# A nanobody against Leptospira kmetyi dTDP-4-dehydrorhamnose 3,5-epimerase

The nanobody covered a patch of strands and flanking loops on dTDP-4-dehydrorhamnose 3,5-epimerase from Leptospira kmetyi, where hydrophobic side chains lay among arginines. Every structure and binding outcome described here was computed, not measured.

Target sequence, possibly one domain of the enzyme: MVPGAVKAWKRHRRQTQNLTVPIGRVRFAIWDDREDSPTRGTVYMVELGRPDHYRRLRIPAGLWYGFCCLSPQPALIANCADLPHDPHDAELRPQDDARIPYSW

Starting nanobody: QVQLVETGGGLVQAGGSLRLSCAASGNDISLFTMGWYRQAPGKQRELVAAIFPSGVAIYADSVQGRFTISRDNAKNAVYLQMNSLTPEDTAVYFCNANSGWTGFLRGSPDYWGQGTQVTVSS

Co-folded model of the target and the binder:
């Protein structure tokens, strides 16, 4: 993913995402719109990448997420999901969706 | 104020498993970011895993999928399942609570348990 690029927004009904950023630096934004969640309406921001933030991020099913490349070089995002790919498990929304209280 | 008490540490052979528990009292932790840190002799305390109120979790690279953090808000508790333990996992493990949830909150008080010893023999 090239510098400044954004890929948002995606939600999985059943799949858990496990993400690392082995090359570059990426900001993840995670929006919780789940009914009855104690954190409904909040957006979380987590930065991953080398050298200081090489960690594994786990995003449970039901949360919306997106990401953008922060580094001046291209970033690589690795994702190891806990279930096989199922095109019916994923839902997409536009990057500029007005319901989401976050601007890229 | 939040008081944190860790249990479940002990001596285990390499390849074994332990489950750490952190019981919280004095306040509801449902909106706290909860974490496990560890400190080996002569080393600085390091993050092992953290779990946000939403269930989003972060794991240090050093644990490489062997550990799972979870929370049970009904029991006001946080857990760390540790599998495939090696001698390098030997440390005092500390439970941490922070009222922030946007990454690492600055300026909010942290609460720490007293720690539980984990010793992994070869």
């Amino acid at each position: 993913m090239v510098p400044g690029a954004v890929k948002a927004w995606k939600r999985h009904r059943r799949q858990t995402q496990n993400l690392t950023v082995p090359i570059g630096r990426v900001r993840f934004a995670i929006w919780d719109d789940r009914e009855d969640s104690p954190t409904r309406g909040t957006v979380y921001m987590v930065e991953l990448g080398r050298p200081d933030h090489y960690r594994r991020l786990r995003i449970p099913a039901g949360l919306w997420y997106g990401f953008c490349c922060l580094s001046p070089q291209p970033a690589l995002i690795a994702n190891c999901a806990d279930l096989p790919h199922d095109p019916h498990d994923a839902e997409l929304r536009p990057q500029d969706d007005a319901r989401i209280p976050y601007s890229w | 104020q939040v008081q944190l008490v860790e249990t479940g540490g002990g001596l285990v052979q390499a390849g074994g498993s332990l489950r750490l528990s952190c019981a919280a009292s004095g306040n509801d932790i449902s909106l706290f970011t909860m974490g496990w840190y560890r400190q080996a002799p002569g080393k600085q305390r390091e993050l092992v895993a953290a779990i946000f109120p939403s269930g989003v979790a972060i794991y240090a690279d050093s644990v490489q999928g062997r550990f799972t953090i979870s929370r049970d808000n009904a029991k006001n508790a946080v857990y760390l399942q540790m599998n495939s333990l090696t001698p390098e996992d030997t440390a005092v493990y500390f439970c941490n609570a922070n009222s922030g949830w946007t990454g690492f909150l600055r300026g909010s008080p942290d609460y720490w348990g007293q720690g539980t010893q984990v010793t992994v023999s070869s």

Numbering runs sequentially along each chain and follows no antibody scheme. At the start, the binder's CDR2 ran alongside the target strand holding Arg56 and Arg58, CDR1 reached target Pro38, and CDR3 met target Tyr44. Each trial applied its swaps to the best design so far and was compared with it.

## Trial 1: I58D/Y59Q

In CDR2, Ile58 lay against target Val46 and Arg55, while Tyr59 paired backbones with target Arg56 and hydrogen-bonded to target Arg58. With both swapped, the nanobody was far less likely to bind, by the model. No reliable pose emerged, perhaps because the smaller polar side chains removed packing that supported the paired strands.

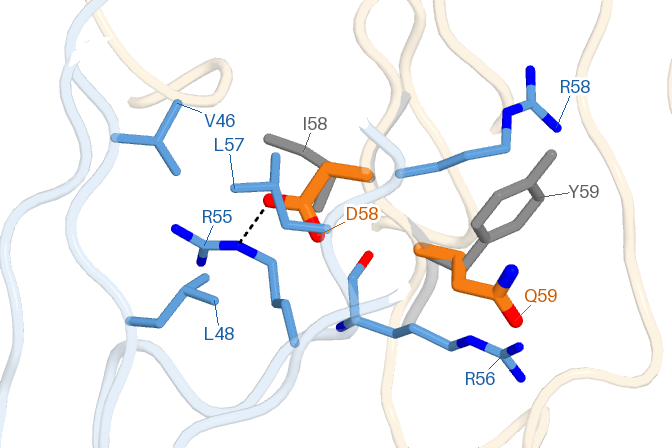
I58D/Y59Q near target Val46, Arg55, Arg56 and Arg58, with old side chains gray, new ones orange and target residues blue. Here and below, any dashes link polar atoms that lie close in one sampled model; the discussion ignores those that don't recur across predictions.

## Trial 2: S54N

Ser54 of CDR2 touched target Tyr44 and hydrogen-bonded through its backbone to target Arg34. The model rated the asparagine version far more likely to bind, and it was carried forward.

Asn54 kept the Arg34 bond. Elsewhere, binder Ile58 shifted from target Arg55 to Leu57, binder Gly103 paired backbones with target Met45, and binder Trp101 drew away from target Thr42 and Tyr44. Asparagine may have favored a better loop shape, since its own contacts did not explain the gain.

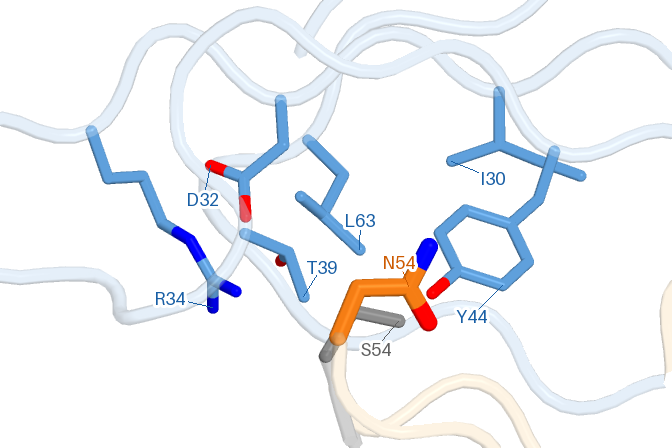
S54N with target Arg34, Tyr44 and Leu63.

## Trial 3: L31W/P53R

Leu31 of CDR1 rested on target Pro38, and Pro53 of CDR2 on target Thr39 and Tyr44. Binding became much less likely, by the model. Trp31 found no lasting contact, Arg53 kept only Thr39, and the binder's Gly103 bond disappeared. Either large side chain may have fitted poorly beside this target loop.

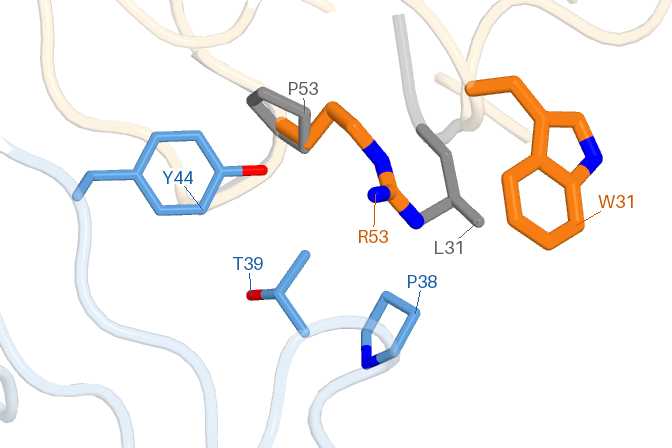
L31W/P53R with target Pro38, Thr39 and Tyr44.

## Trial 4: A57R/T102I

Ala57 of CDR2 touched target Arg58 and paired backbones with it, while Thr102 of CDR3 grazed target Tyr44 and Met45. The model judged this variant far less likely to bind. Arg57 kept the backbone bond but brought a positive charge close to Arg58, making repulsion a plausible cause. Ile102 only brushed Met45, and the binder's Gly103 bond was lost.

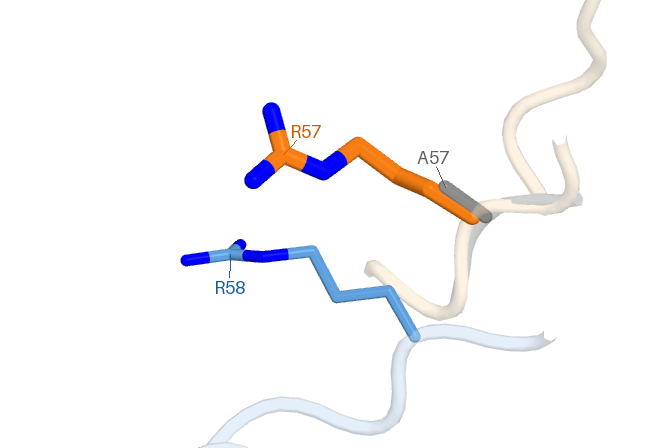
A57R beside target Arg58.

## Trial 5: P53K/I58M

Binder Pro53 sat against target Thr39 and Tyr44, and binder Ile58 against target Leu57. The modelled likelihood of binding fell steeply, and the nanobody had no dependable placement. Flexible chains had replaced a rigid ring and a branched, strand-favoring residue, which may have loosened CDR2.

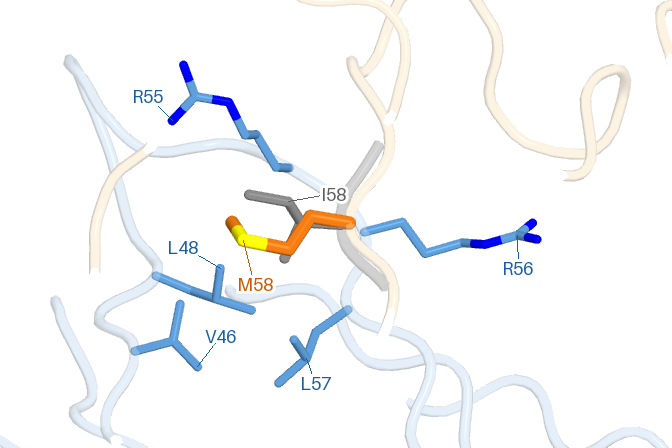
I58M near target Val46, Arg55 and Leu57.

## Trial 6: L105Y

Leu105 of CDR3 had no consistent contact with the target. By the model, the tyrosine version was about as likely to bind, and it was not kept. Tyr105 also stayed clear of the target. The binder's Gly103 bond to target Met45 vanished, which suggested that this bond mattered little.

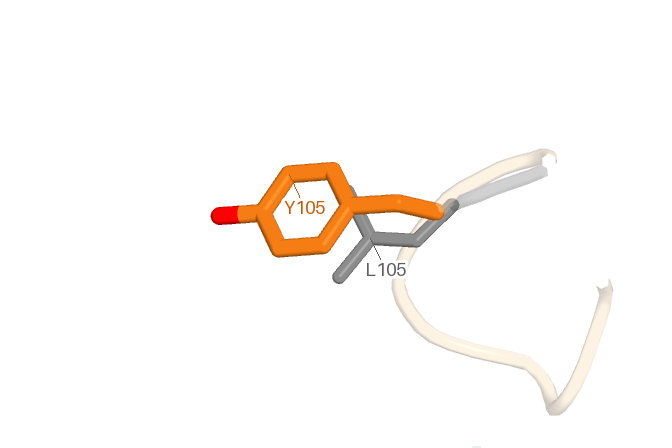
L105Y, with no target residue near enough to draw.

## Trial 7: F52W/I58Q

In CDR2, Phe52 covered target Tyr44 and Val46, and Ile58 touched target Leu57. The pair left the design far less likely to bind, by the model, with no settled pose. The larger ring may have crowded the target strand, or glutamine may have been a poor substitute for hydrophobic Ile58.

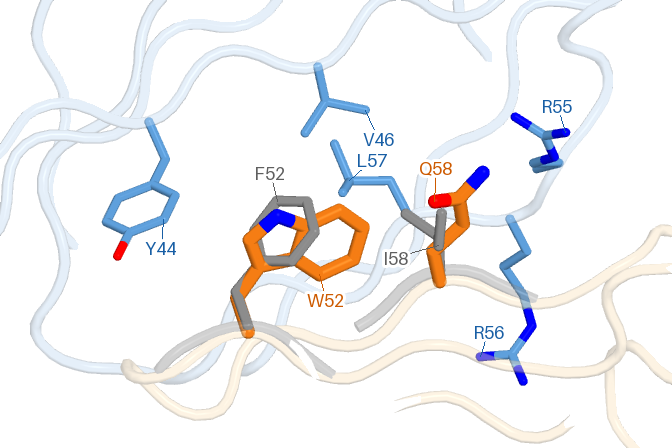
F52W/I58Q laid onto the earlier design's pose, with target Tyr44, Val46 and Leu57.

## Trial 8: S30R/W101Y

Ser30 of CDR1 only skimmed target Pro38, as Trp101 of CDR3 did target Tyr44. The model found this design more likely to bind, and both swaps joined Asn54 in the best design so far. Arg30 now lay against Pro38, while Tyr101 remained marginal. Arginine's longer reach may have helped, though neither swap was tested alone.

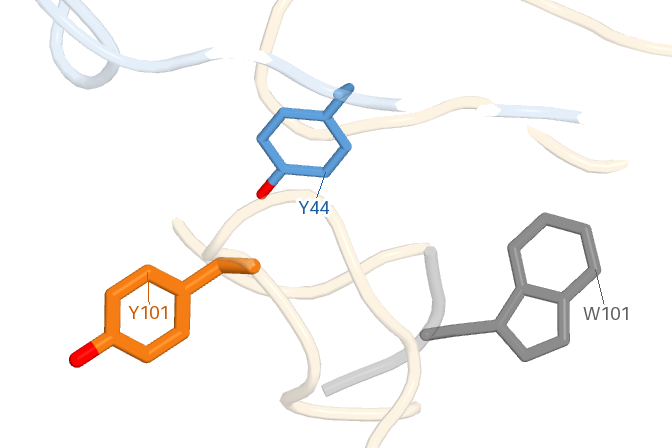
W101Y near target Tyr44, with the old binder laid onto the new pose.

## Trial 9: N54L/A57I

The backbones of binder Asn54 and Ala57 hydrogen-bonded to target Arg34 and Arg58, respectively. With these hydrophobic swaps, binding was much less likely in the model. Both bonds survived, Leu54 added contact with target Ile30, Tyr44 and Leu63, and Ile57 touched Arg58. The contacts did not explain the drop, and more packing evidently did not guarantee a better prediction.

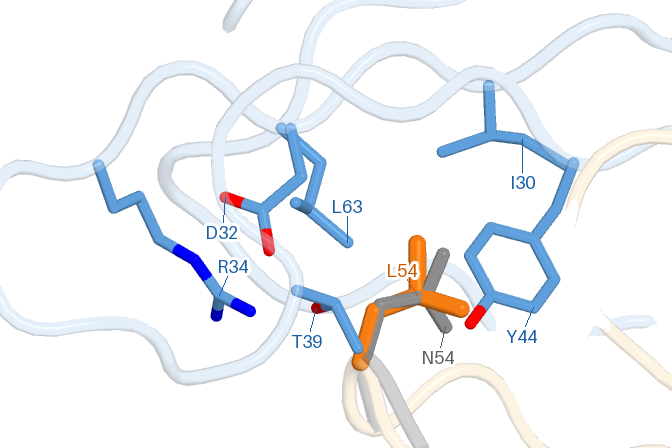
N54L among target Ile30, Arg34, Tyr44 and Leu63.

## Trial 10: P53L

Binder Pro53 bridged target Thr39 and Tyr44. Leucine alone made the nanobody far less likely to bind, by the model. Leu53 reached only Thr39, and binder Leu31 came off target Pro38. Proline's compact ring probably fixed the turn of CDR2 in a way that hydrophobicity could not replace.

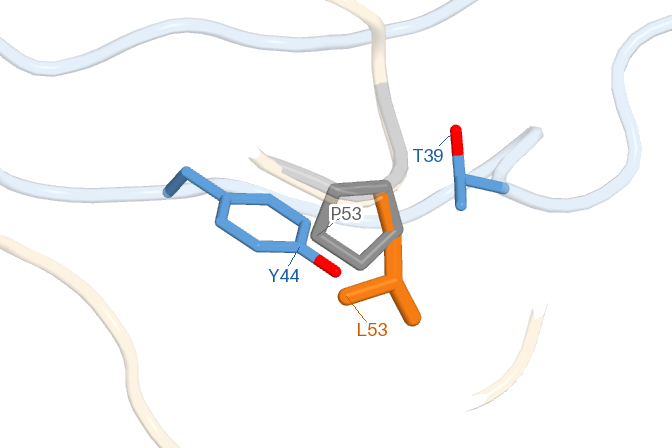
P53L with target Thr39 and Tyr44.

## Trial 11: N54Y/Y59Q

Binder Asn54 made its backbone bond to target Arg34, and binder Tyr59 paired with target Arg56 while leaning on Arg56 and Arg58. The model put the chance of binding far lower and gave no trustworthy pose. Tyr54 may have been too bulky, or Gln59 may have missed the ring's support against the arginines. Y59Q had also been part of the first trial, again with another swap.

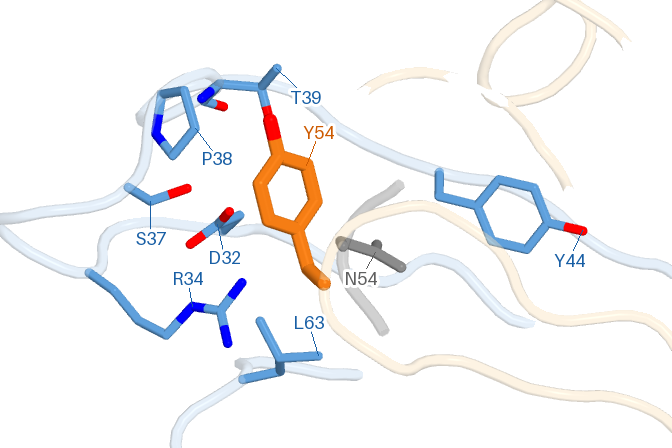
N54Y near target Asp32, Arg34, Thr39 and Tyr44.

## Trial 12: L31M/G55L

Leu31 of CDR1 touched target Pro38, and Gly55 of CDR2 lay just within reach of target Arg58 and Pro60. The modelled chance of binding was essentially unchanged, so neither swap was retained. Met31 moved to target Thr39, Leu55 stayed peripheral, and binder Phe52 lost target Val46. Both swapped positions seemed to have some room for variation.

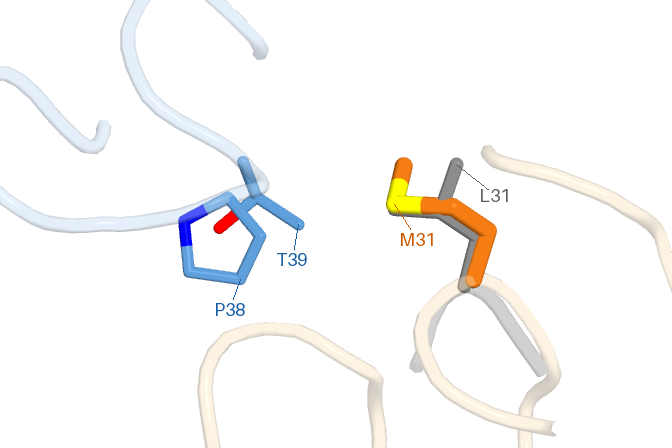
L31M with target Pro38 and Thr39.

## Trial 13: P53L/V56T

In CDR2, Pro53 met target Thr39 and Tyr44, and Val56 nestled against target Ile30 and Leu57. This variant was far less likely to bind, by the model, and its position on the target was uncertain. P53L had been costly by itself, so any added harm from placing a hydroxyl against hydrophobic residues could not be separated out.

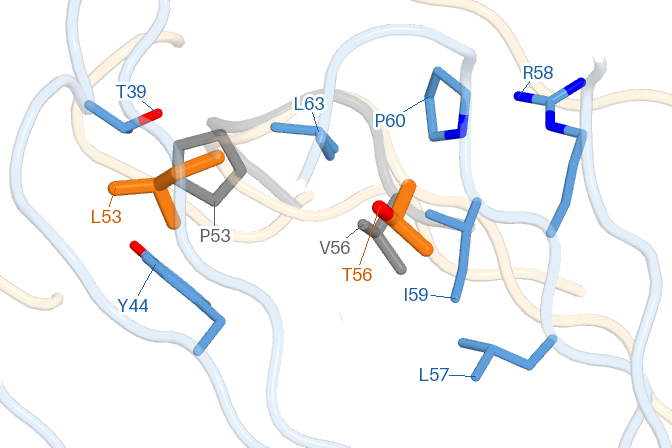
P53L/V56T laid onto the earlier design's pose, with target Thr39, Tyr44 and Leu57.

## Trial 14: A57E/N98D

Binder Ala57 paired backbones with target Arg58, while Asn98 of CDR3 had no regular target contact. Binding became more likely, by the model, and both swaps were carried forward.

Glu57 kept the backbone bond, lay along Arg58 and formed a salt bridge with it. Asp98 stayed off the target, but binder Tyr101 now touched target Met45 and hydrogen-bonded to its backbone. Charge pairing was the likeliest reason, in keeping with the earlier result for arginine at binder position 57, although Asp98 may have acted indirectly.

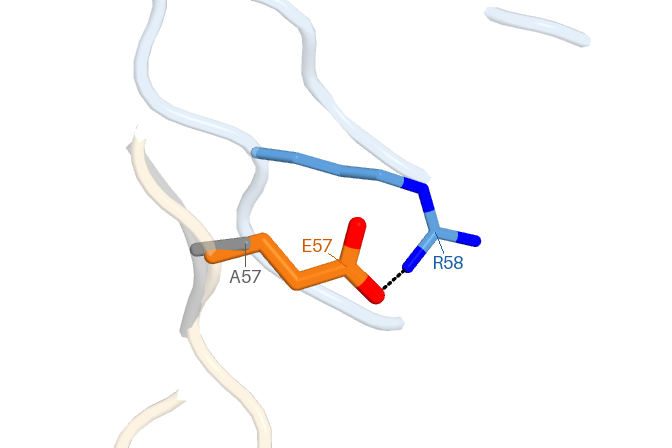
A57E beside target Arg58.

## Trial 15: L31G/F32Y

In CDR1, Leu31 rested against target Pro38, and Phe32 made no stable contact. The model considered the swapped design less likely to bind. Neither new residue held the target, binder Pro53 lost target Thr39, and binder Tyr101 lost target Met45. Removing the leucine side chain may have unsettled the neighboring loops.

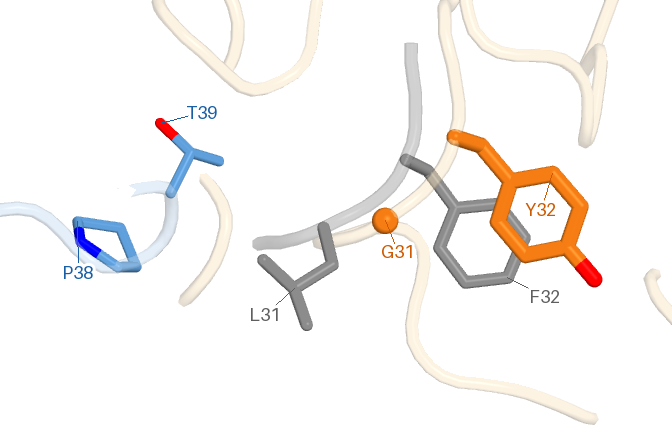
L31G/F32Y near target Pro38 and Thr39.

## Trial 16: N54G/Y101H

By now binder Asn54 touched target Tyr44 and Leu63 as well as bonding to Arg34. Binder Tyr101 lay on target Tyr44 and Met45, hydrogen-bonding to the latter's backbone. After the swaps, the model made binding far less likely. Gly54 kept only its backbone bond, His101 kept only Tyr44, and binder Val56 left target Leu57. Both smaller residues gave up contacts, so either could have been responsible.

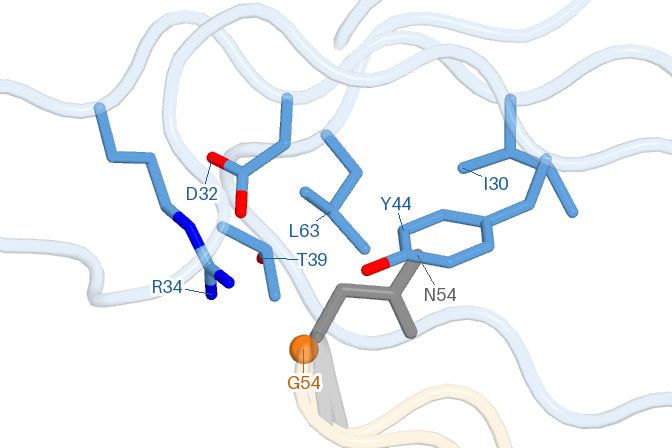
N54G with target Arg34, Tyr44 and Leu63.

## Trial 17: P53L

This swap returned in the design carrying Glu57 and Asp98, where binder Pro53 still touched target Thr39 and Tyr44. The result was again far less likely to bind, by the model. Leu53 kept only Thr39, while binder Leu31 lost target Pro38, Phe52 lost target Val46, and Tyr101 lost its bond to target Met45. Losses across the CDRs supported a structural role for proline.

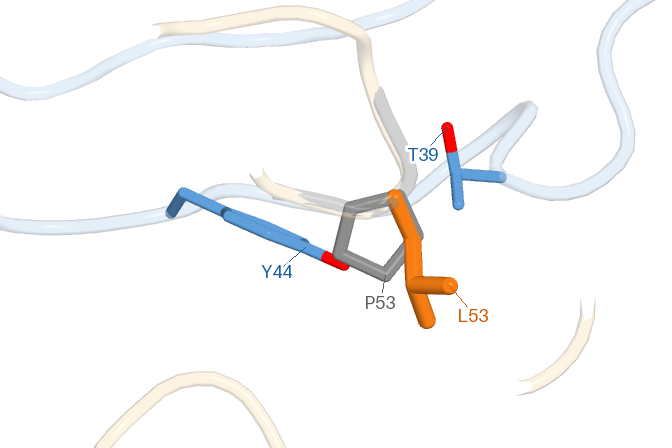
P53L beside target Thr39 and Tyr44.

## Trial 18: E57W

Binder Glu57 held target Arg58 through backbone pairing, side-chain contact and a salt bridge. Tryptophan sharply lowered the modelled likelihood of binding. Trp57 kept the pairing and contact but could not form the salt bridge. Binder Phe52 and Val56 lost target Val46 and Leu57, and binder Tyr101 lost its hydrogen bond. Both the missing charge and the added bulk probably counted.

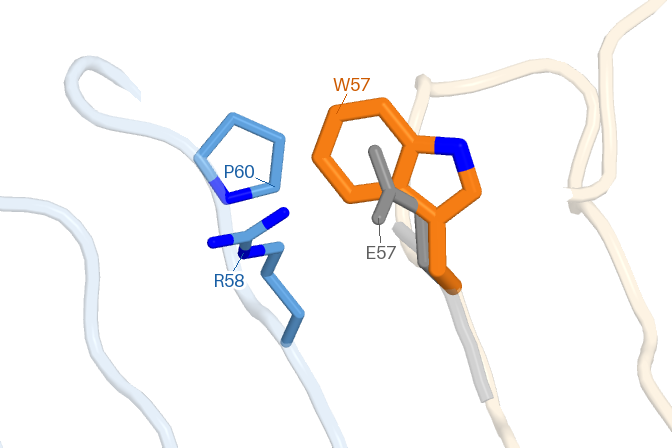
E57W near target Arg58 and Pro60.

## The final design

The best design overall came from trial 14 and carried S30R/S54N/A57E/N98D/W101Y. By the model, it was far more likely to bind than the starting nanobody, and its interface was predicted with confidence.

Final nanobody: QVQLVETGGGLVQAGGSLRLSCAASGNDIRLFTMGWYRQAPGKQRELVAAIFPNGVEIYADSVQGRFTISRDNAKNAVYLQMNSLTPEDTAVYFCNADSGYTGFLRGSPDYWGQGTQVTVSS

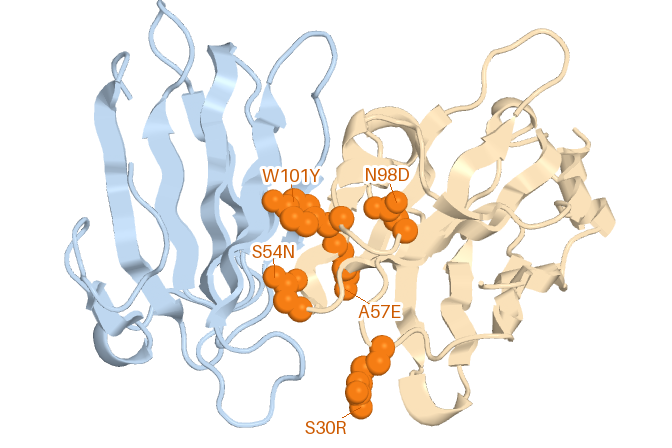
The final complex, with the target pale blue, the binder pale orange and side chains that differ from the start as orange spheres.

## What the predictions favor

CDR2 carried most of the interface, with binder positions 57 and 59 pairing backbones with target Arg58 and Arg56. The predictions favored glutamate at 57 to complement Arg58, rigid proline at 53 against target Thr39 and Tyr44, and small, polar asparagine at 54 near target Arg34. These had the clearest support, from single swaps.

The evidence elsewhere came mostly from paired swaps. It favored keeping aromatic Phe52 over target Tyr44 and Val46, hydrophobic Val56 against target Ile30 and Leu57, branched Ile58, and aromatic Tyr59 along target Arg56. Around the edge, the favored design had long Arg30 and aliphatic Leu31 at target Pro38, and Tyr101 reaching the backbone of target Met45. Binder positions 55 and 105 appeared more tolerant.

The predictions argued against replacing binder Pro53, placing positive charge or bulk opposite target Arg58, making binder positions 58 and 59 more polar, and adding hydrophobic side chains merely to increase contact.